Side-chain swaps in a nanobody against SdpR

The site on SdpR, a bacterial transcriptional repressor, posed a problem of mixed chemistry. Its helices presented an oily patch of leucine, isoleucine and alanine, interspersed with polar residues and charges of both signs. A binder had to cover the nonpolar surface while accommodating groups that are costly to take out of water. All structures and binding effects described here were predicted by computation, and none were measured.

The target sequence was: MYFNEALGALADPTRRKILKLLSKRNLSAGEIGRHFDITAPSLSHHLSVLLMAGLVNQSRQGRSLIYSLKPGAIEMVANKLLAIIKEPNK

The starting nanobody sequence was: QVQLVESGGGLVQPGGSLRLSCAASGFTVKDYLTIWVRQAPGKGPEWIAYILLRVNLNRDDSTKGRFTISRDNAKNTLYLQMTSLKPEDTALYYCARVSYSSRSIDYRGPGTQVTVSS

Residues are numbered sequentially along each chain, without an antibody numbering scheme. In the starting model, the binder's CDR1 loop met the target's basic Arg16 and Lys20, CDR2 lay against Ile74 and Glu75, and CDR3 covered Leu7, Leu10, Leu81 and Ile85. Each variant made one swap in the working design, meaning the best design up to that point.

Lys30Ser changed a CDR1 lysine that rested against the target's Lys20, placing like charges close together. The swap was predicted to be helpful, and it entered the working design. Ser30 formed a hydrogen bond to Lys20. The likeliest source of the gain was relief of the repulsion between the lysines.

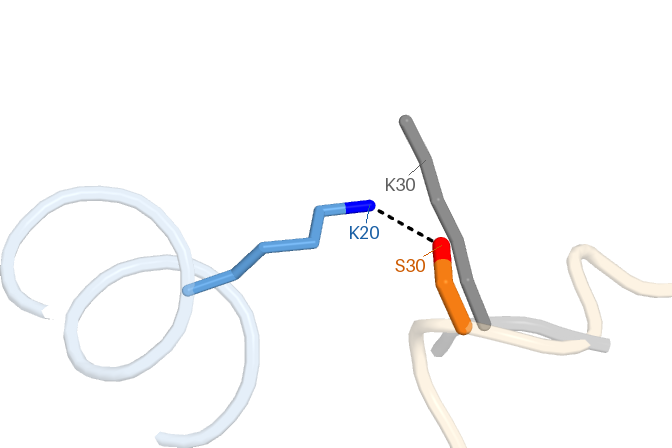
Lys30Ser is shown beside target Lys20, with the old side chain in gray, the new one in orange and the target residue in blue. Each close-up shows one of several predicted models, with close polar atoms joined by dashes; the text follows the consensus of the predictions, so the two can differ.

Leu52Phe enlarged a CDR2 residue that lay on the target's Ile74. It was predicted to be harmless but no improvement, so Leu52 stayed. The ring kept Ile74 and reached target Leu10, and binder Val55 also met Ile74, but contacts elsewhere with target Ser23, Asn79 and Leu82 fell away. These changes may have cancelled out.

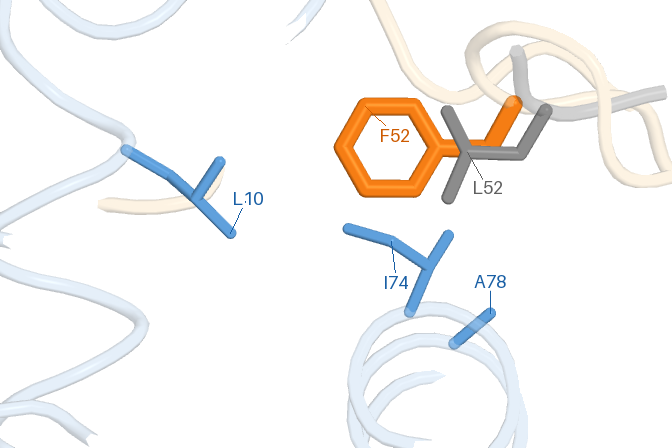
Leu52Phe is shown with target Leu10, Ile74 and Ala78.

Thr28Trp replaced a CDR1 threonine that only grazed the target's Lys20. The modelled interface deteriorated sharply, and the swap was dropped. Tryptophan found no lasting partner, and binder Tyr50 lost its packing against target Asn79. The bulky ring may have disturbed the loop, though the contacts did not explain so large a loss.

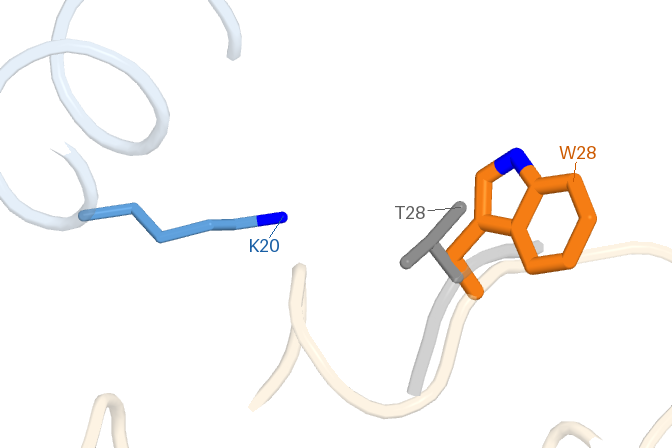
Thr28Trp is shown near target Lys20.

Ser104Met lengthened a CDR3 residue at the fringe of the target's Ile85. This variant was less likely to bind, by the model, and was set aside. Methionine still only brushed Ile85. Binder Leu33 gained target Leu81, while CDR2 lost packing against Ser23, Glu75 and Asn79, which suggested that the binder had shifted without burying the added nonpolar surface.

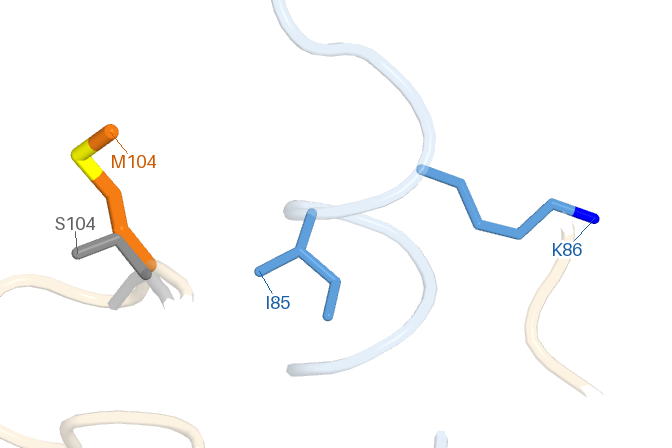
Ser104Met is shown with target Ile85 and Lys86.

Val55Leu added a carbon to a CDR2 side chain resting on the target's Glu75. The modelled interaction was essentially unchanged, and Val55 remained. Leucine touched the same glutamate, while binder Tyr50 no longer packed against target Asn79. A slightly larger aliphatic group apparently fitted but had nothing more to cover.

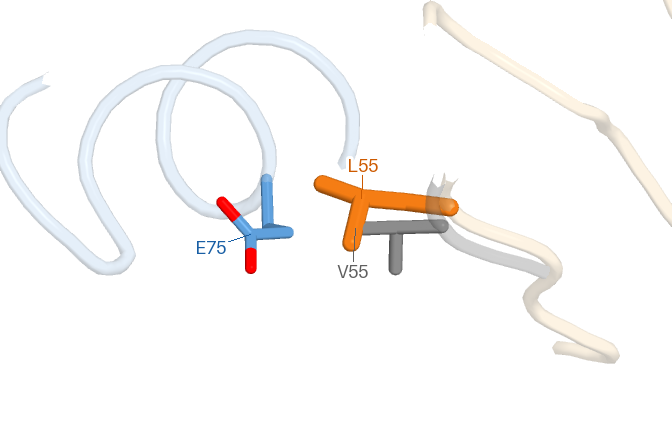
Val55Leu is shown beside target Glu75.

Tyr107Asp put an acid in place of a CDR3 tyrosine that made only glancing contact with the target's Lys90. The result was a large predicted loss, so Tyr107 was kept. The model could no longer place the binder reliably. That marginal contact did not account for the effect; the tyrosine may instead have supported the shape of CDR3.

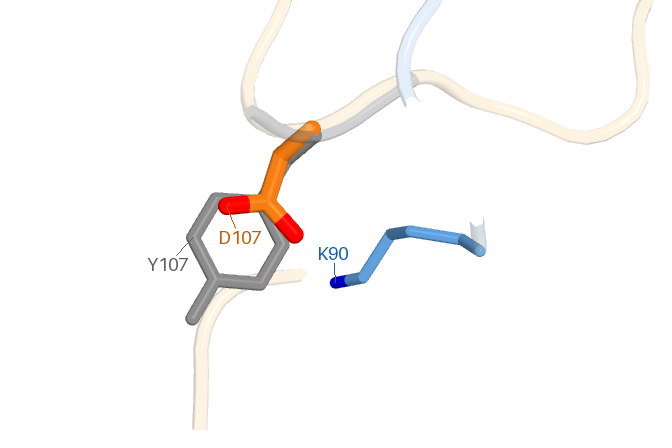
Tyr107Asp is shown near target Lys90, with the variant laid onto the earlier design's pose.

Val98Leu altered a CDR3 valine nestled against the target's Leu81 and Ile85. The modelled interaction got much weaker, and the valine was retained. No dependable binding arrangement emerged. Leucine is also nonpolar but is longer and branches differently, so this spot probably demanded a particular shape as well as hydrophobicity.

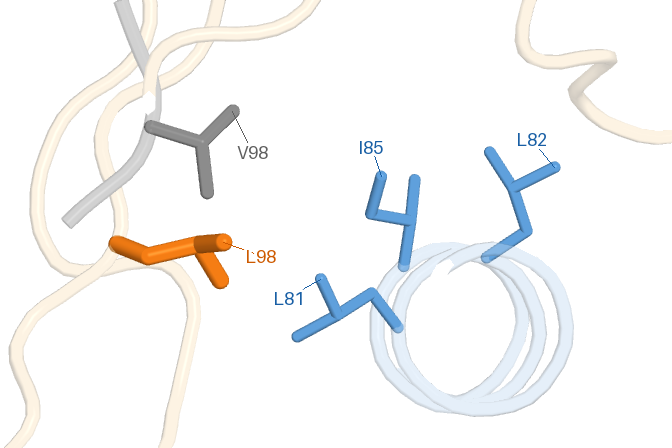
Val98Leu is shown with target Leu81, Leu82 and Ile85.

Arg54Gln shortened a CDR2 residue that lay against the target's Ser23 and hydrogen-bonded to its backbone. The swap was predicted to be very harmful and was not carried forward. Glutamine only skimmed target Lys20 and Lys24, and binder Tyr32, Tyr50 and Leu53 lost packing against Arg16, Asn79 and Ser23, respectively. A shorter polar side chain probably offered too little surface to hold this edge down.

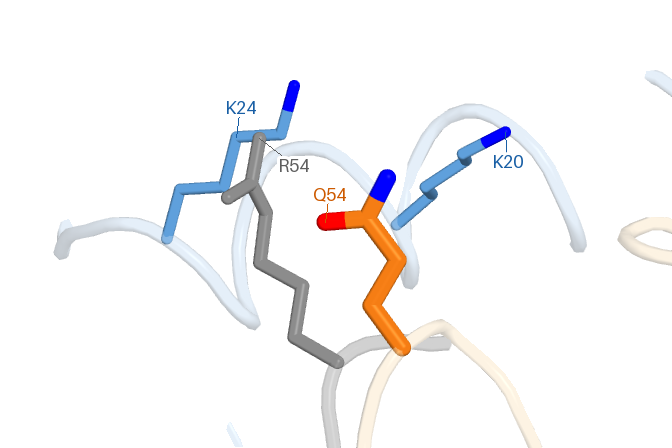
Arg54Gln is shown with target Lys20 and Lys24, with the old binder laid onto the new pose.

Arg103Gly removed a CDR3 side chain that hydrogen-bonded to the target's Asn4 and lay across Leu7 and Leu81. By the model, the variant was far less likely to bind, and it was discarded. Its position on the target became uncertain. Glycine could supply neither arginine's hydrocarbon stem nor its polar tip, and it may also have loosened the loop.

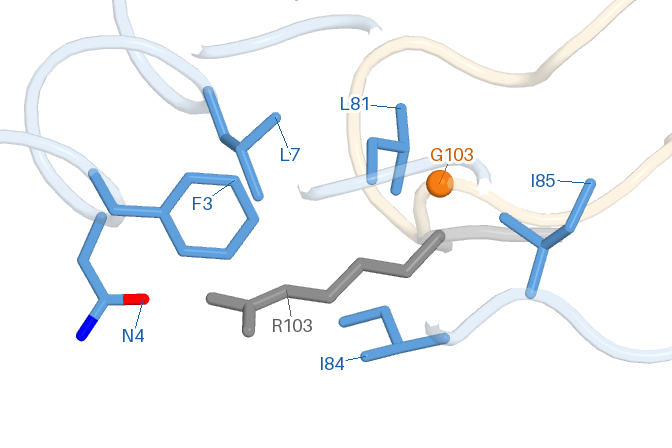
Arg103Gly is laid onto the earlier design's pose, with target Phe3, Asn4, Leu7, Leu81, Ile84 and Ile85.

Arg103Ile put a branched hydrocarbon where that same arginine met target Asn4, Leu7 and Leu81. The predicted loss was large, and Arg103 stayed. Again the model settled on no convincing complex. Nonpolar character alone seemed insufficient, which pointed to a need for arginine's reach, its hydrogen bond or both.

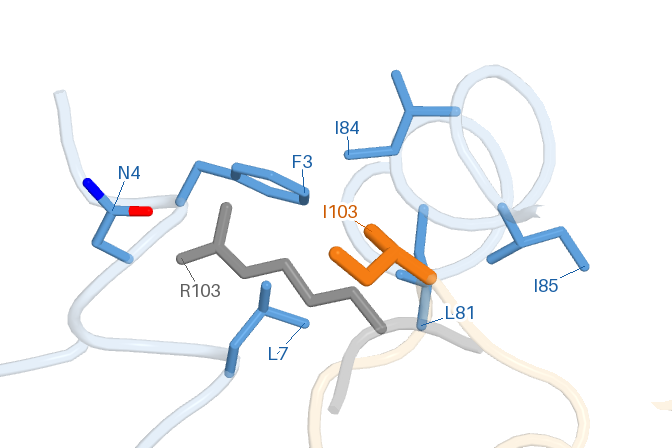
Arg103Ile is laid onto the earlier design's pose, with target Phe3, Asn4, Leu7, Leu81, Ile84 and Ile85.

Leu57Lys introduced a charge at a CDR2 position that leaned on the target's Glu75. The modelled interface improved, and Lys57 joined Ser30 in the working design. Lysine formed a salt bridge with Glu75. Binder Leu33 and Val55 gained contact with target Leu81 and Ile74, respectively, while Tyr50 lost its packing on Asn79 and Leu53 on Ser23. An amine probably suited the acidic neighbour better than a plain hydrocarbon had.

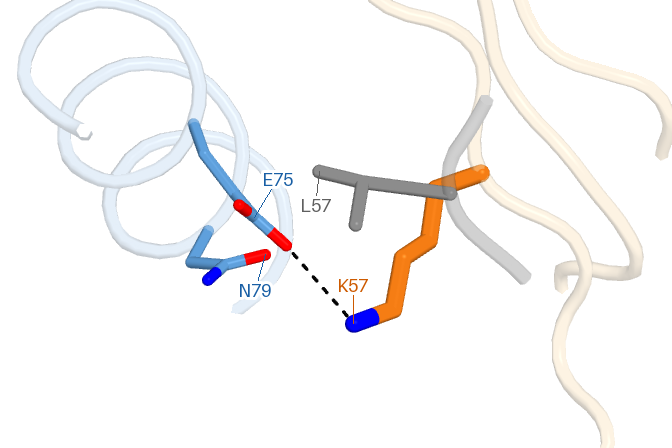
Leu57Lys is shown with target Glu75 and Asn79.

Arg54Gln was then made in this updated design, where the arginine lay along the target's Ser23 and Lys24. The modelled interaction got weaker, though less severely than before, and the swap was left out. Glutamine held on to Ser23 but not Lys24, again consistent with too little coverage. The cost of one swap thus appeared to depend on its surroundings.

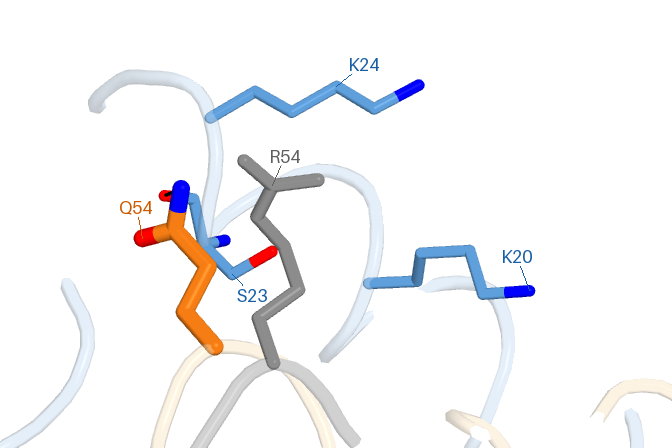
Arg54Gln is shown with target Lys20, Ser23 and Lys24.

Tyr100Glu replaced a CDR3 ring that covered the target's Leu7, Leu10 and Arg16. The modelled interface deteriorated greatly, so Tyr100 remained. No trustworthy placement of the binder was found. Although glutamate could in principle pair with Arg16, the cost of pressing a carboxylate against leucines probably dominated.

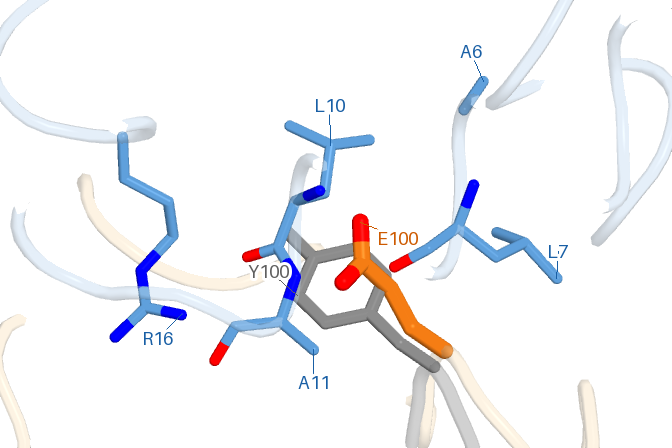
Tyr100Glu is laid onto the earlier design's pose, with target Ala6, Leu7, Leu10, Ala11 and Arg16.

Val55Tyr brought an aromatic ring to the CDR2 position that now touched the target's Ile74 and Glu75. It was predicted to be strongly harmful and was rejected. The complex lost its well-defined arrangement. Since leucine had been tolerated here in an earlier design, the larger, rigid ring may have exceeded the available room.

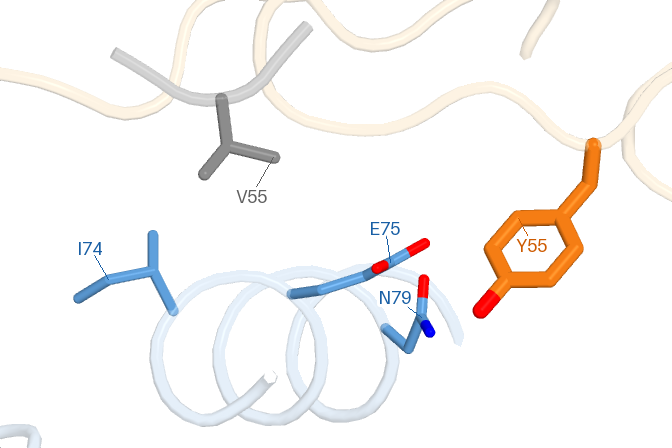
Val55Tyr is laid onto the earlier design's pose, with target Ile74, Glu75 and Asn79.

Arg54Phe exchanged the CDR2 arginine beside the target's Ser23 and Lys24 for a nonpolar ring. This variant was more likely to bind, by the model, and became the working design. Phenylalanine kept Ser23 and reached target Leu19, Leu69 and Ile74, while binder Leu53 gained Arg16. The ring probably buried a hydrophobic patch that neither arginine nor glutamine had used. The predicted losses with glutamine therefore had not meant that a positive charge was required.

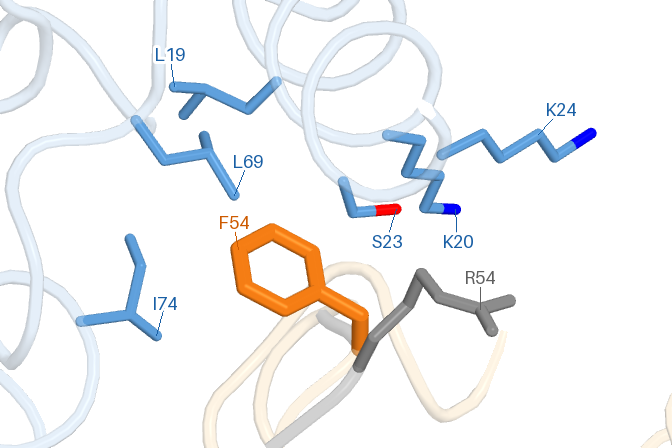
Arg54Phe is shown with target Leu19, Lys20, Ser23, Lys24, Leu69 and Ile74.

Ser30Pro replaced the CDR1 serine that hydrogen-bonded to the target's Lys20. There was no clear predicted gain or loss, and Ser30 was retained. Proline made no persistent contact with the target. The hydrogen bond thus seemed dispensable, supporting the inference that Lys30Ser had helped mainly by removing a like charge.

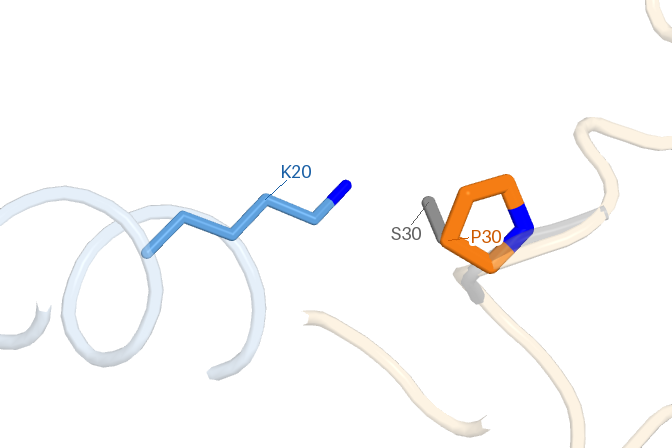
Ser30Pro is shown beside target Lys20.

Tyr100Gly stripped away the CDR3 ring, which in this design sat on the target's Leu10 and Ala11. The swap was predicted to be harmful, and the tyrosine stayed. Glycine made only faint contact with target Leu7 and Leu81, probably leaving nonpolar surface uncovered. The loss was smaller than with glutamate, suggesting that a gap cost less than a misplaced charge, although the two swaps were made in different working designs.

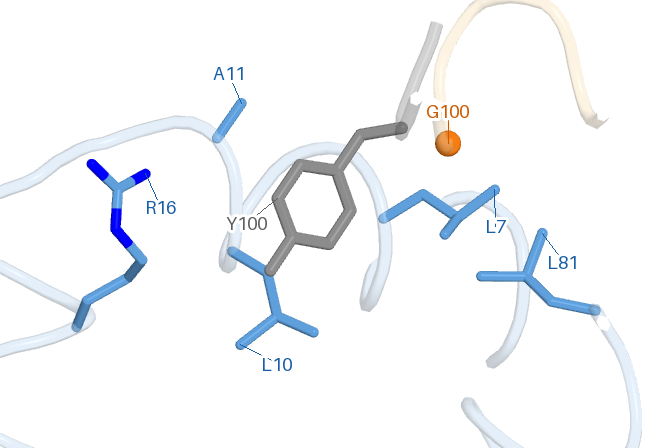
Tyr100Gly is shown with target Leu7, Leu10, Ala11, Arg16 and Leu81.

The best design overall carried Lys30Ser, Arg54Phe and Leu57Lys. Its interface was confidently modelled, and it represented a large predicted gain over the start.

Its sequence was: QVQLVESGGGLVQPGGSLRLSCAASGFTVSDYLTIWVRQAPGKGPEWIAYILLFVNKNRDDSTKGRFTISRDNAKNTLYLQMTSLKPEDTALYYCARVSYSSRSIDYRGPGTQVTVSS

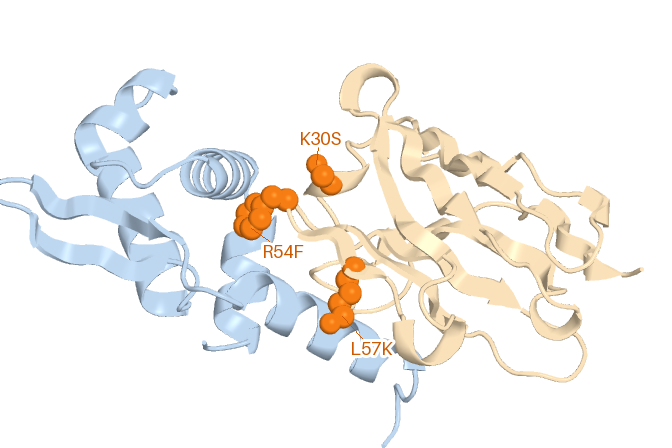
The whole final complex is shown with the target in pale blue, the binder in pale orange and the side chains that differ from the start as orange spheres.

The predictions favored a closely fitted nonpolar cover for the target's helices. In the binder's CDR3, that meant compact Val98 against Leu81 and Ile85, aromatic Tyr100 over Leu10 and Ala11, and long Arg103, with its stem on nonpolar residues and a hydrogen bond to Asn4. In CDR2, it meant leucine or phenylalanine at position 52, a nonpolar ring at 54 and a modest aliphatic side chain at 55, all near target Ile74. Binder Leu33, Ile35, Trp47 and Tyr50 surrounded target Leu82, and Leu53 lay on Leu19, but these positions were never varied.

Around that cover, the predictions favored charges compatible with the target's own. Binder position 30 did better uncharged beside Lys20, while its unvaried neighbour Asp31 formed salt bridges with Arg16 and Lys20. Lysine was preferred to leucine at binder position 57, although its bridge to Glu75 was not among the contacts of the final model. Binder Arg59 ended up near target Lys86, a like-charge pairing left untested. The models disfavored extra length at binder position 98, a large ring at 28 or 55, glutamine at 54, methionine at 104, an acid at 100 or 107, glycine at 100, and glycine or isoleucine at 103. Even residues that hardly met the target could not be assumed free to change.